The surface this nanobody covers on its target, a TfoX N-terminal domain-containing protein from Pseudomonadota, spans helices, strands and loops. It mixes exposed hydrophobic side chains with charged ones, most of them acidic.

Target sequence: MVKPVDPFALHACELLSGVGPCVARRMFGGWGISTDGMNIAIIAWDTLFLKTNTDTEARWLAAGGRPFVYEAKGKAMKLNYFTPPDEALESPALMLPWARLALEAAVAARKPKRRTRR

Starting nanobody: QVQLQESGGGLVQPGGSLRLSCAASGFTIGDYRMYWVRQAPEKGLEWVSTIKKGSDRTYYKDSVKGRFTVSRDNAKNTLYLQMNSLKPEDAAQYYCARRATPRDSPNSDYYRGQGTQVTVSS

A model of the two together, with the target as the first chain:
Amino acid sequence: MVKPVDPFALHACELLSGVGPCVARRMFGGWGISTDGMNIAIIAWDTLFLKTNTDTEARWLAAGGRPFVYEAKGKAMKLNYFTPPDEALESPALMLPWARLALEAAVAARKPKRRTRR
Amino acid sequence: QVQLQESGGGLVQPGGSLRLSCAASGFTIGDYRMYWVRQAPEKGLEWVSTIKKGSDRTYYKDSVKGRFTVSRDNAKNTLYLQMNSLKPEDAAQYYCARRATPRDSPNSDYYRGQGTQVTVSS
Repeated sequence: MVKPVDPFALHACELLSGVGPCVARRMFGGWGISTDGMNIAIIAWDTLFLKTNTDTEARWLAAGGRPFVYEAKGKAMKLNYFTPPDEALESPALMLPWARLALEAAVAARKPKRRTRR
Repeated sequence: QVQLQESGGGLVQPGGSLRLSCAASGFTIGDYRMYWVRQAPEKGLEWVSTIKKGSDRTYYKDSVKGRFTVSRDNAKNTLYLQMNSLKPEDAAQYYCARRATPRDSPNSDYYRGQGTQVTVSS
């Protein structure tokens, strides 16, 4: 029997599904959500955070997004994951612009492809 | 002790309506984000609806939007799912759920009841 997945993780996967099928996997301290093998979001307790990078971060900040922060060795550490605006939680359609930004950041994090000659 | 009990399921024809109830005990239902999830045979657990704590903002899976309404009655400590225009694909065991906090239980990610069966057949 497959173990039940957390209802918030199920909700988040549905919301992010506009960029492709999403899978939630239990991680230490929460859940990781991936599509096409790329991690695009995490859940830490009661909060969904979507993957960012320096190129996209300004859009998240302008929308009032807050970064994921955790404590390691007595210091606060910030990850490149931000909360989406509350309205994005209403539907996959409203989440889609933010899910696309998360996918863009995930794709950019891949190893560079071999440069083709031209 | 946190407990949830679902009721109100049954057999209904396509296009029919059902109202599911979820009685909560051991916590105040208005203080928590509450969920409806469902499981059909040979399918995994599927999110249906969410209602936020403190406010009445609600969220729905696209395929049920406009047909299902989640609500709660804080005086009765009860969550509801009004299901209208039911379709065969809505047939499932329905559960209400609340996430566990670290203080509630280190061994559980969420609480749910035994579920209530919704069957849609012509």

Numbering runs sequentially along each chain, with no antibody scheme. Every structure and every effect on binding here comes from computation, with nothing measured at the bench.

At the start, the binder's three CDR loops all reach the target, and its framework residues L45 and W47 lean on target L10. Each design edits the running best, initially this starting nanobody.

Q: Binder D109, in CDR3, forms a salt bridge with target R26. What does D109K do to affinity?

A: Nothing meaningful; predicted affinity holds steady. The lysine finds no lasting partner, which suggests the bridge contributes little. The starting design stays.

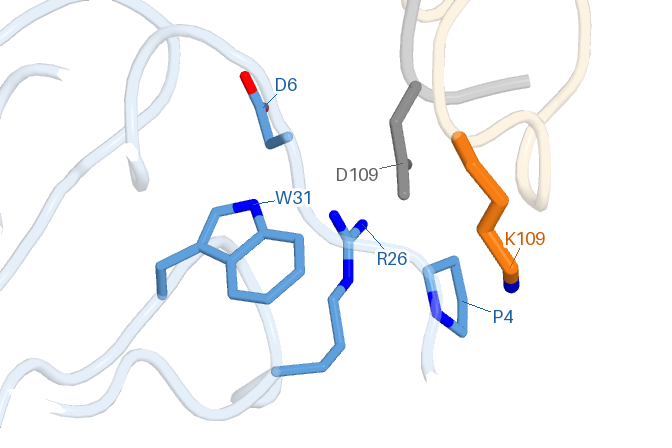
D109K near target P4, D6, R26 and W31, with the old side chain gray, the new one orange and target residues blue. In every panel, a dashed line is a polar contact in that particular model; a bond that most other predictions lack is treated as absent in the text.

Q: Binder A100, also in CDR3, has no stable contact with the target. After A100S, does the binder attach better?

A: Yes, it is predicted to attach better, and A100S joins the running best. The serine makes no stable contact either, so the contacts leave this gain unexplained.

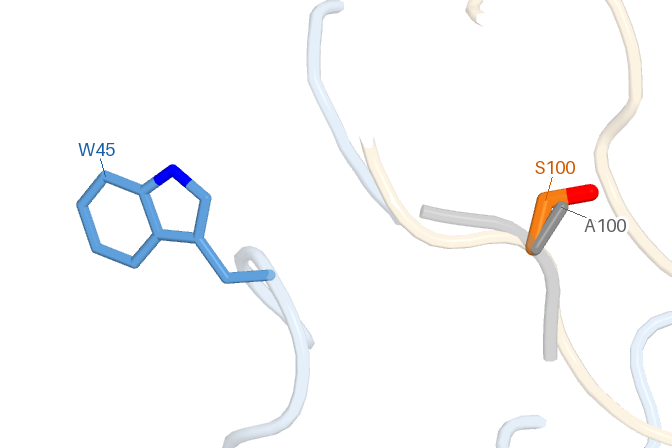
A100S beside target W45.

Q: Binder R99, in CDR3, lies against target D6, P7 and F8, salt-bridges D6 and hydrogen-bonds to the backbone of W45. Binder D56 (CDR2) and P102 (CDR3) have no lasting contacts. Does D56N+R99N+P102G impair binding?

A: Yes, modelled binding is impaired, and the edits are dropped. Binder N99 offers only a hydrogen bond to target D46, while binder V37 now meets target P7. Losing the arginine's contacts is a plausible cause, though this design cannot separate the edits.

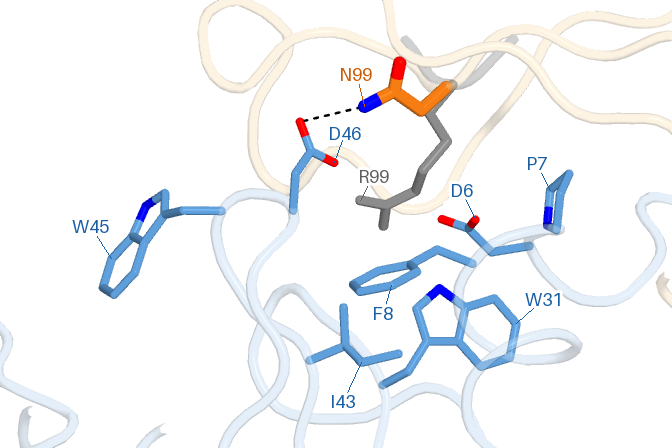
R99N among target D6, P7, F8, W45 and D46.

Q: Binder Y35, in CDR1, rests on target P7 and F8, as binder R99 does. Binder Y59, in CDR2, covers target H11, L89 and E90. Is Y35P+Y59L+R99Y a poorer binder than the running best?

A: Yes, a far poorer one in the prediction, and it is discarded. No reliable bound arrangement emerges, so there are no new contacts to inspect, and no single edit can be blamed.

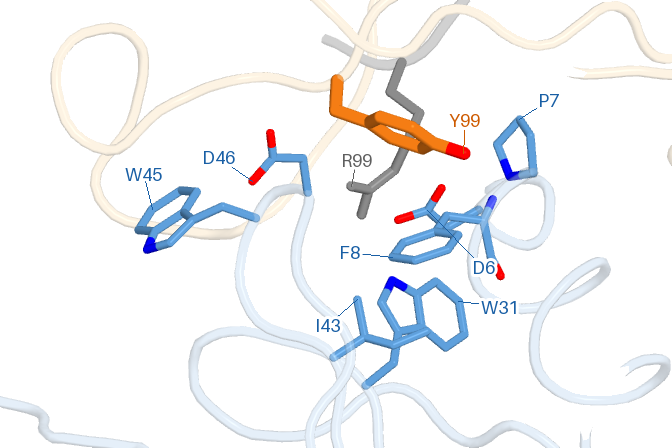
R99Y with target D6, P7, F8, W45 and D46.

Q: Y59R replaces only the ring lying on target H11, L89 and E90. Does it favour or disfavour binding?

A: It strongly disfavours predicted binding, leaving the binder's placement uncertain, so Y59 stays. Arginine could in principle pair with target E90, but it probably cannot reproduce tyrosine's broad packing across the histidine and leucine.

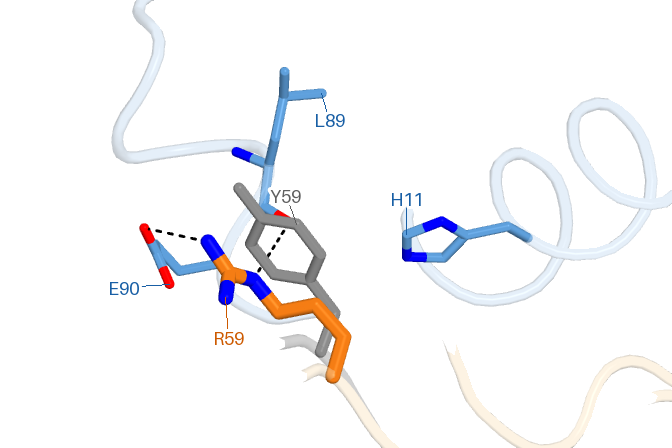
Y59R beside target H11, L89 and E90.

Q: R99N, on its own, shortens the side chain that reaches target D6, P7, F8 and W45. Could it boost binding?

A: No, it is expected to reduce binding and is set aside. The asparagine hydrogen-bonds to target D6 and D46, and the backbone of binder S108 bonds to target R26. In this version of the loop, those bonds apparently fail to repay the lost charge and packing.

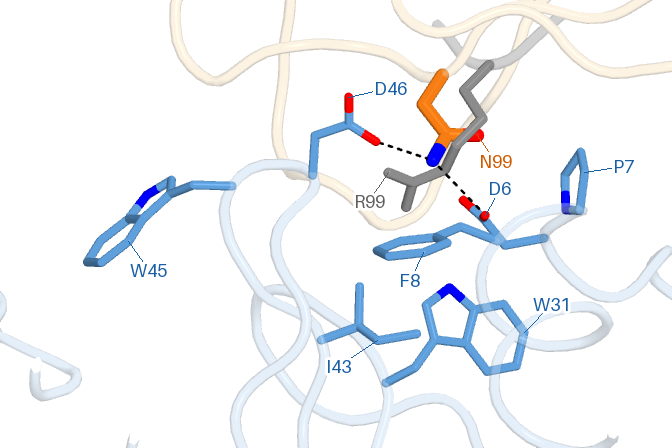
R99N alone, with target D6, P7, F8, W45 and D46.

Q: Binder Y35 and R99 both touch target P7 and F8, while binder Y110, in CDR3, touches target V5 and P7. What does Y35L+R99E+Y110M do to affinity?

A: It sharply lowers computed affinity, with no dependable model of the complex, and is not kept. Placing glutamate near target D6 and D46 may cause repulsion, and removing the rings around target P7 may cost packing, but these effects are entangled.

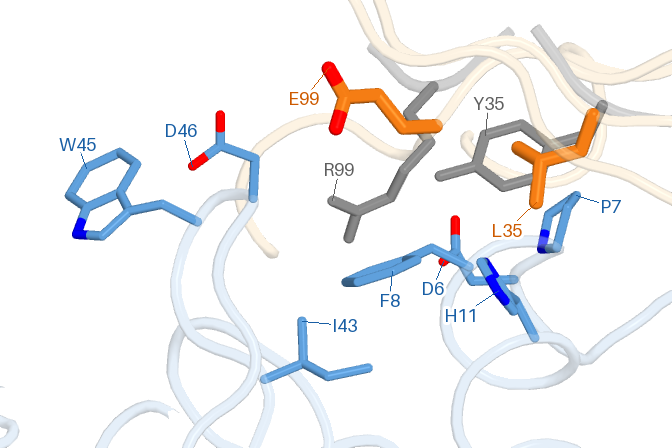
R99E and Y35L around target D6, P7, F8, H11 and D46.

Q: R99H puts a short, usually neutral ring in place of the arginine paired with target D6. Does the binder attach better afterwards?

A: No, it is predicted to attach less well, so the edit is dropped. Histidine hydrogen-bonds to target D6 and lies against D6 and D46. Binder R33 picks up target F8, and the binder's S108 backbone bonds to target R26. As with asparagine, the new contacts seem insufficient to replace arginine's in an otherwise unchanged loop.

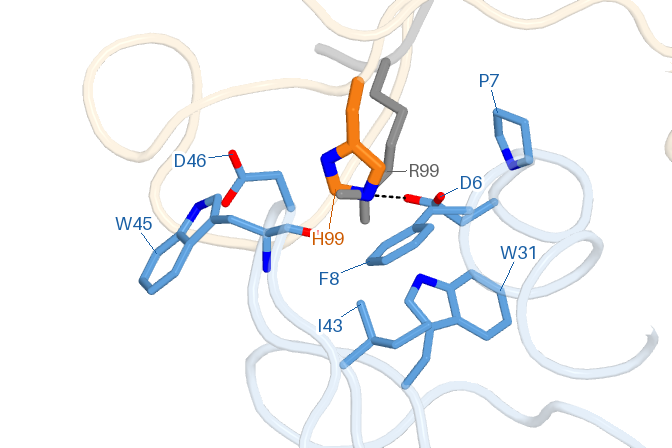
R99H among target D6, P7, F8, W45 and D46.

Q: Y35V swaps the ring on target P7 and F8 for a small branched side chain. Is this a poorer binder than the running best?

A: Yes, much poorer by prediction, with no trustworthy bound position, and it is rejected. Aromatic rings stack well against proline and phenylalanine, and valine is probably too short to fill that space.

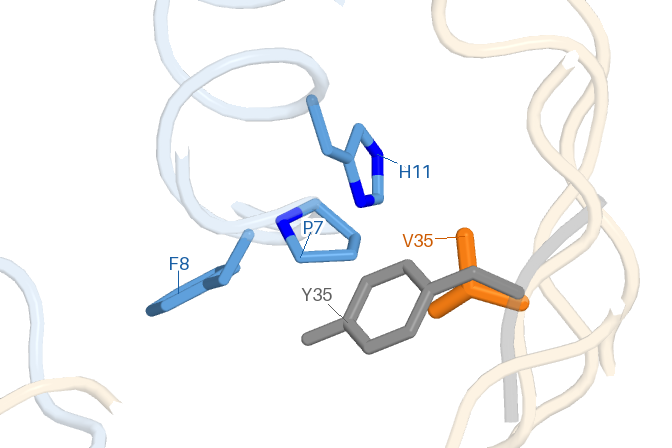
Y35V near target P7, F8 and H11.

Q: Binder R57, in CDR2, forms a salt bridge with target E90. Does R57S favour or disfavour binding?

A: It disfavours modelled binding, so R57 stays. Serine holds no lasting contact, presumably because it has neither the reach nor the charge to engage the glutamate.

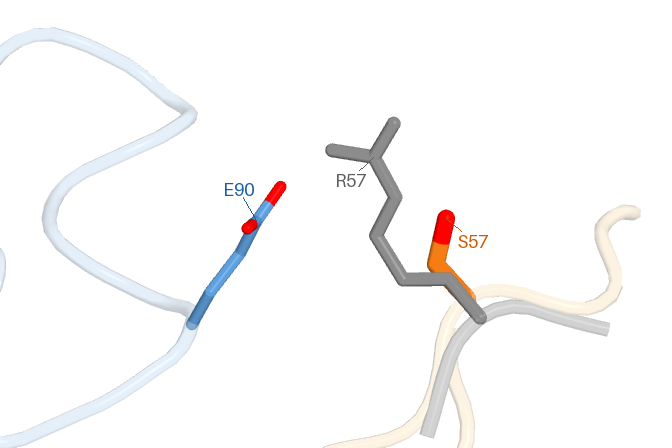
R57S beside target E90.

Q: Binder D104, in CDR3, has no regular partner on the target. Could D104S boost binding?

A: No, binding is expected to stay level, and the running best is unchanged. Serine only grazes target W45, which suggests a peripheral position.

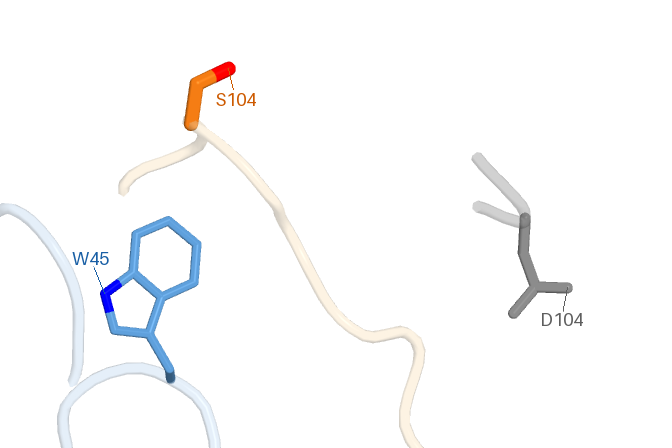
D104S near target W45, with the old binder overlaid on the new pose.

Q: Y59H offers target H11, L89 and E90 a smaller, more polar ring than the tyrosine they touch. What does it do to affinity?

A: It greatly lowers predicted affinity and gives no convincing complex, so tyrosine remains. Taken with Y59R, this suggests the patch needs a large, fairly hydrophobic face, and that aromaticity alone is insufficient.

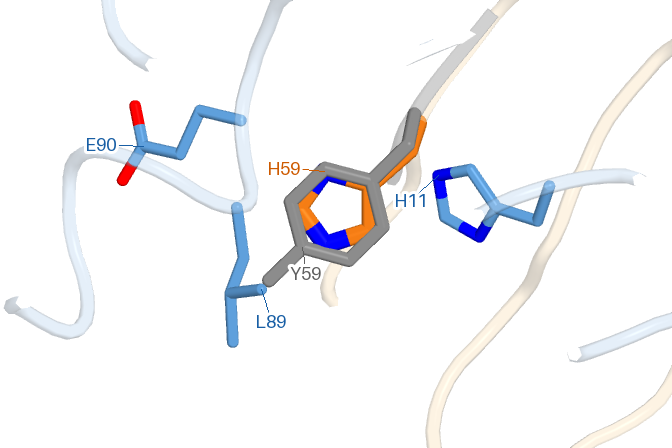
Y59H with target H11, L89 and E90.

Q: Y110N removes the CDR3 ring resting on target V5 and P7. Does it impair binding?

A: No, computed binding is left intact, though the edit is not carried forward. Asparagine still meets target P7, so the ring and its contact with V5 appear dispensable.

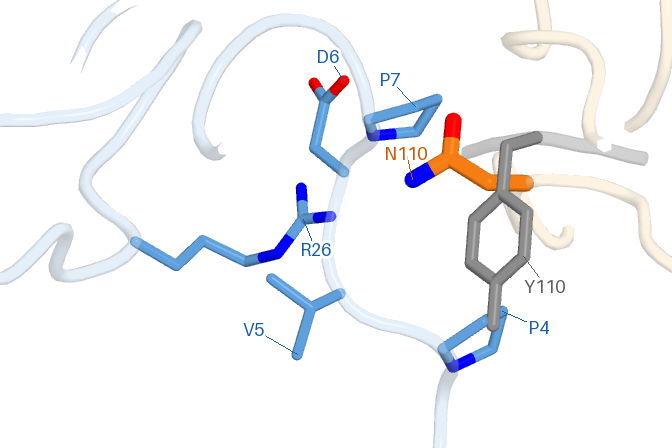
Y110N alongside target P4, V5, D6, P7 and R26.

Q: Y35F removes the hydroxyl from the ring on target P7 and F8. Does the binder attach better than before?

A: Yes, it attaches better in the model, and the running best becomes A100S+Y35F. Phenylalanine keeps the same partners, and binder R33 now also lies against target F8. The ring probably supplies the useful packing, while a hydroxyl may be costly to bury in this hydrophobic spot.

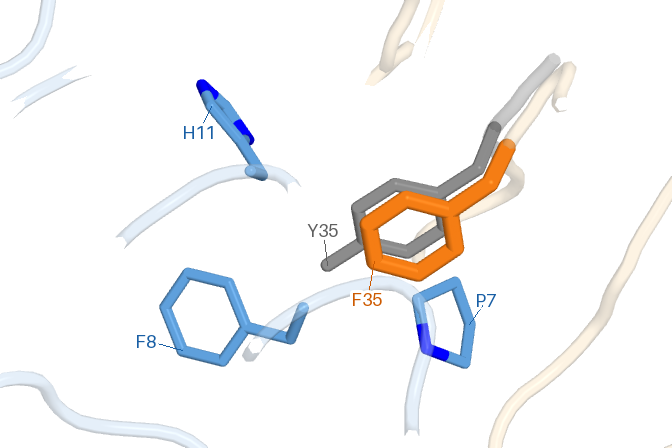
Y35F beside target P7, F8 and H11.

Q: Binder F35 now covers target P7 and F8. In CDR3, R103 leans on target W45, and S108 touches and hydrogen-bonds to target W31. Does F35Y+R103P+S108G impair binding?

A: Yes, predicted binding is severely impaired, and the edits are discarded. Tyrosine keeps the ring contacts, but proline merely brushes target W45, and glycine only skims target D6 and R26. Binder R33 loses both target F8 and its salt bridge to target D46. Restoring the hydroxyl likely explains part of the drop, and a disturbed CDR3 may add to it.

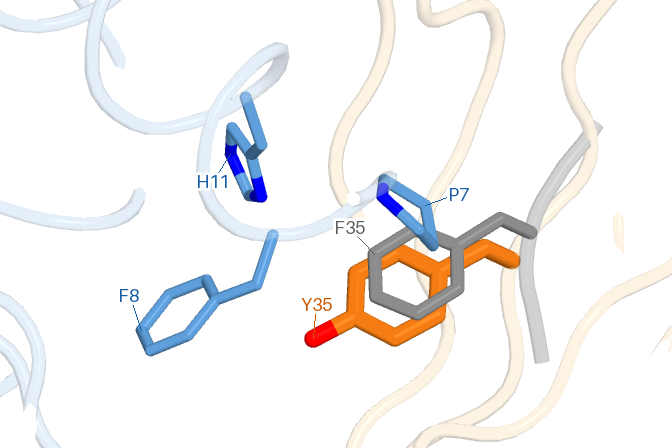
F35Y with target P7, F8 and H11.

Q: Binder R99 currently salt-bridges target D6 and D46, touches F8 and bonds to the W45 backbone. Further along CDR3, T101 has no stable contact and P102 rests on target W45. Is R99S+T101G+P102G a poorer binder than the running best?

A: No, it is a better predicted binder and becomes the running best. Binder S99 and S100 hydrogen-bond to target D6, and binder G101 bonds backbone to backbone with target W45 and D46. Binder G102 lightly brushes target G29, G30, I43 and W45. Elsewhere, binder K61 gains packing against target E14, while binder D62 leaves target P92.

The glycines may let the loop bend close enough for its main chain to take over arginine's role. That would explain why replacing R99 is tolerated here after costing binding in earlier predictions, but the gain belongs to the combination.

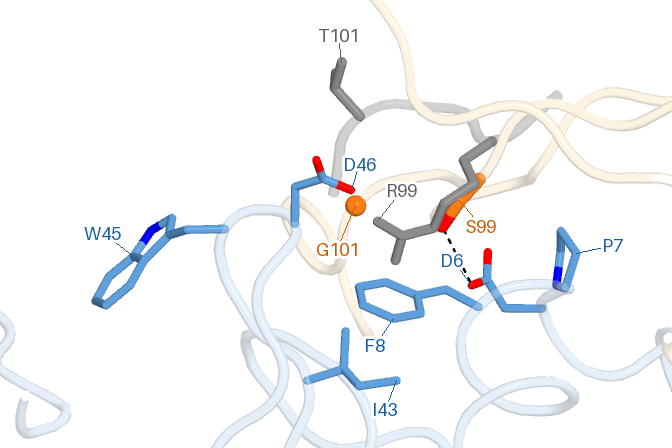
R99S and T101G among target D6, P7, F8, I43, W45 and D46.

Q: Binder P106, N107 and S108, all in CDR3, each graze target R26. Does P106F+N107S+S108G favour or disfavour binding?

A: It disfavours computed binding and is dropped. The backbones of binder S107 and G108 hydrogen-bond to target R26, but the phenylalanine finds no steady partner, and binder K61 loses its packing on target E14. Loosening this stretch may cost more than the new bonds return.

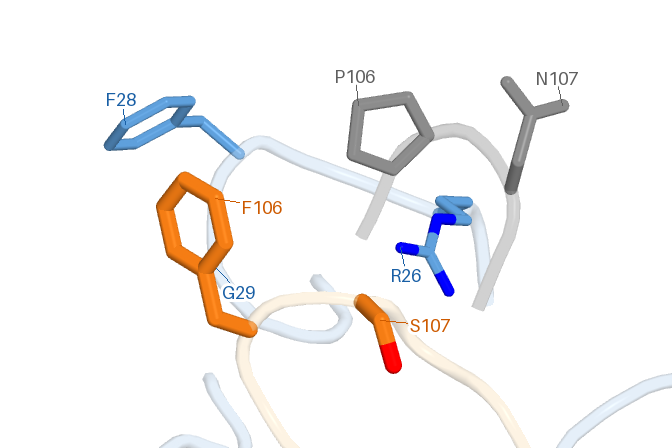
P106F and N107S near target R26, F28 and G29, with the old binder overlaid on the new pose.

Q: G102P restores proline where glycine skims target G29, G30, I43 and W45. Could it boost binding?

A: No, it is expected to reduce binding, so glycine stays. Proline only brushes target W45. Binder G101 loses its backbone bond to that residue, binder S100 loses its side-chain bond to target D6, and binder K61 no longer packs against target E14. Proline's rigidity probably prevents the loop shape its neighbours need.

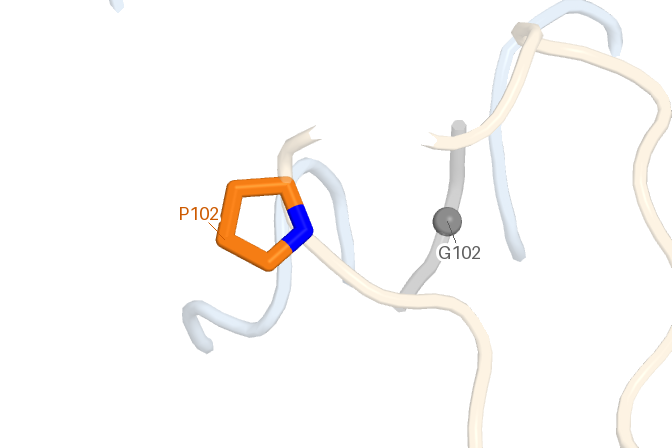
G102P with the old binder overlaid on the new pose and no target residue close enough to draw.

The best design overall is Y35F+R99S+A100S+T101G+P102G. It is predicted to bind far better than the start, with a confidently modelled interface.

Final sequence: QVQLQESGGGLVQPGGSLRLSCAASGFTIGDYRMFWVRQAPEKGLEWVSTIKKGSDRTYYKDSVKGRFTVSRDNAKNTLYLQMNSLKPEDAAQYYCARSSGGRDSPNSDYYRGQGTQVTVSS

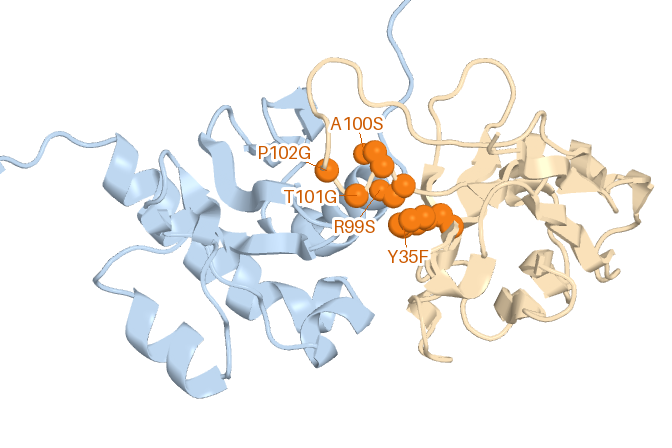
The final complex, with the target pale blue, the binder pale orange and side chains that differ from the start as orange spheres.

Against this target, the predictions favour large aromatic anchors: phenylalanine at binder position 35 against target P7 and F8, and tyrosine at binder position 59 against target H11, L89 and E90. They also favour keeping binder R57 opposite target E90. Binder R33 pairs with target D46, and binder L45, W47, T50 and K61 line the target helix bearing L10, H11 and E14, though no edit tests these positions.

In CDR3, the predictions favour serines at 99 and 100 to hydrogen-bond with target D6, followed by glycines at 101 and 102 that bring the backbone against target W45 and D46. Binder positions 104, 109 and 110 tolerate the edits tried. The changes to avoid are shrinking either aromatic anchor, putting arginine at 59, replacing R99 without the accompanying pair of glycines, and returning proline to 102 once the loop is remodelled.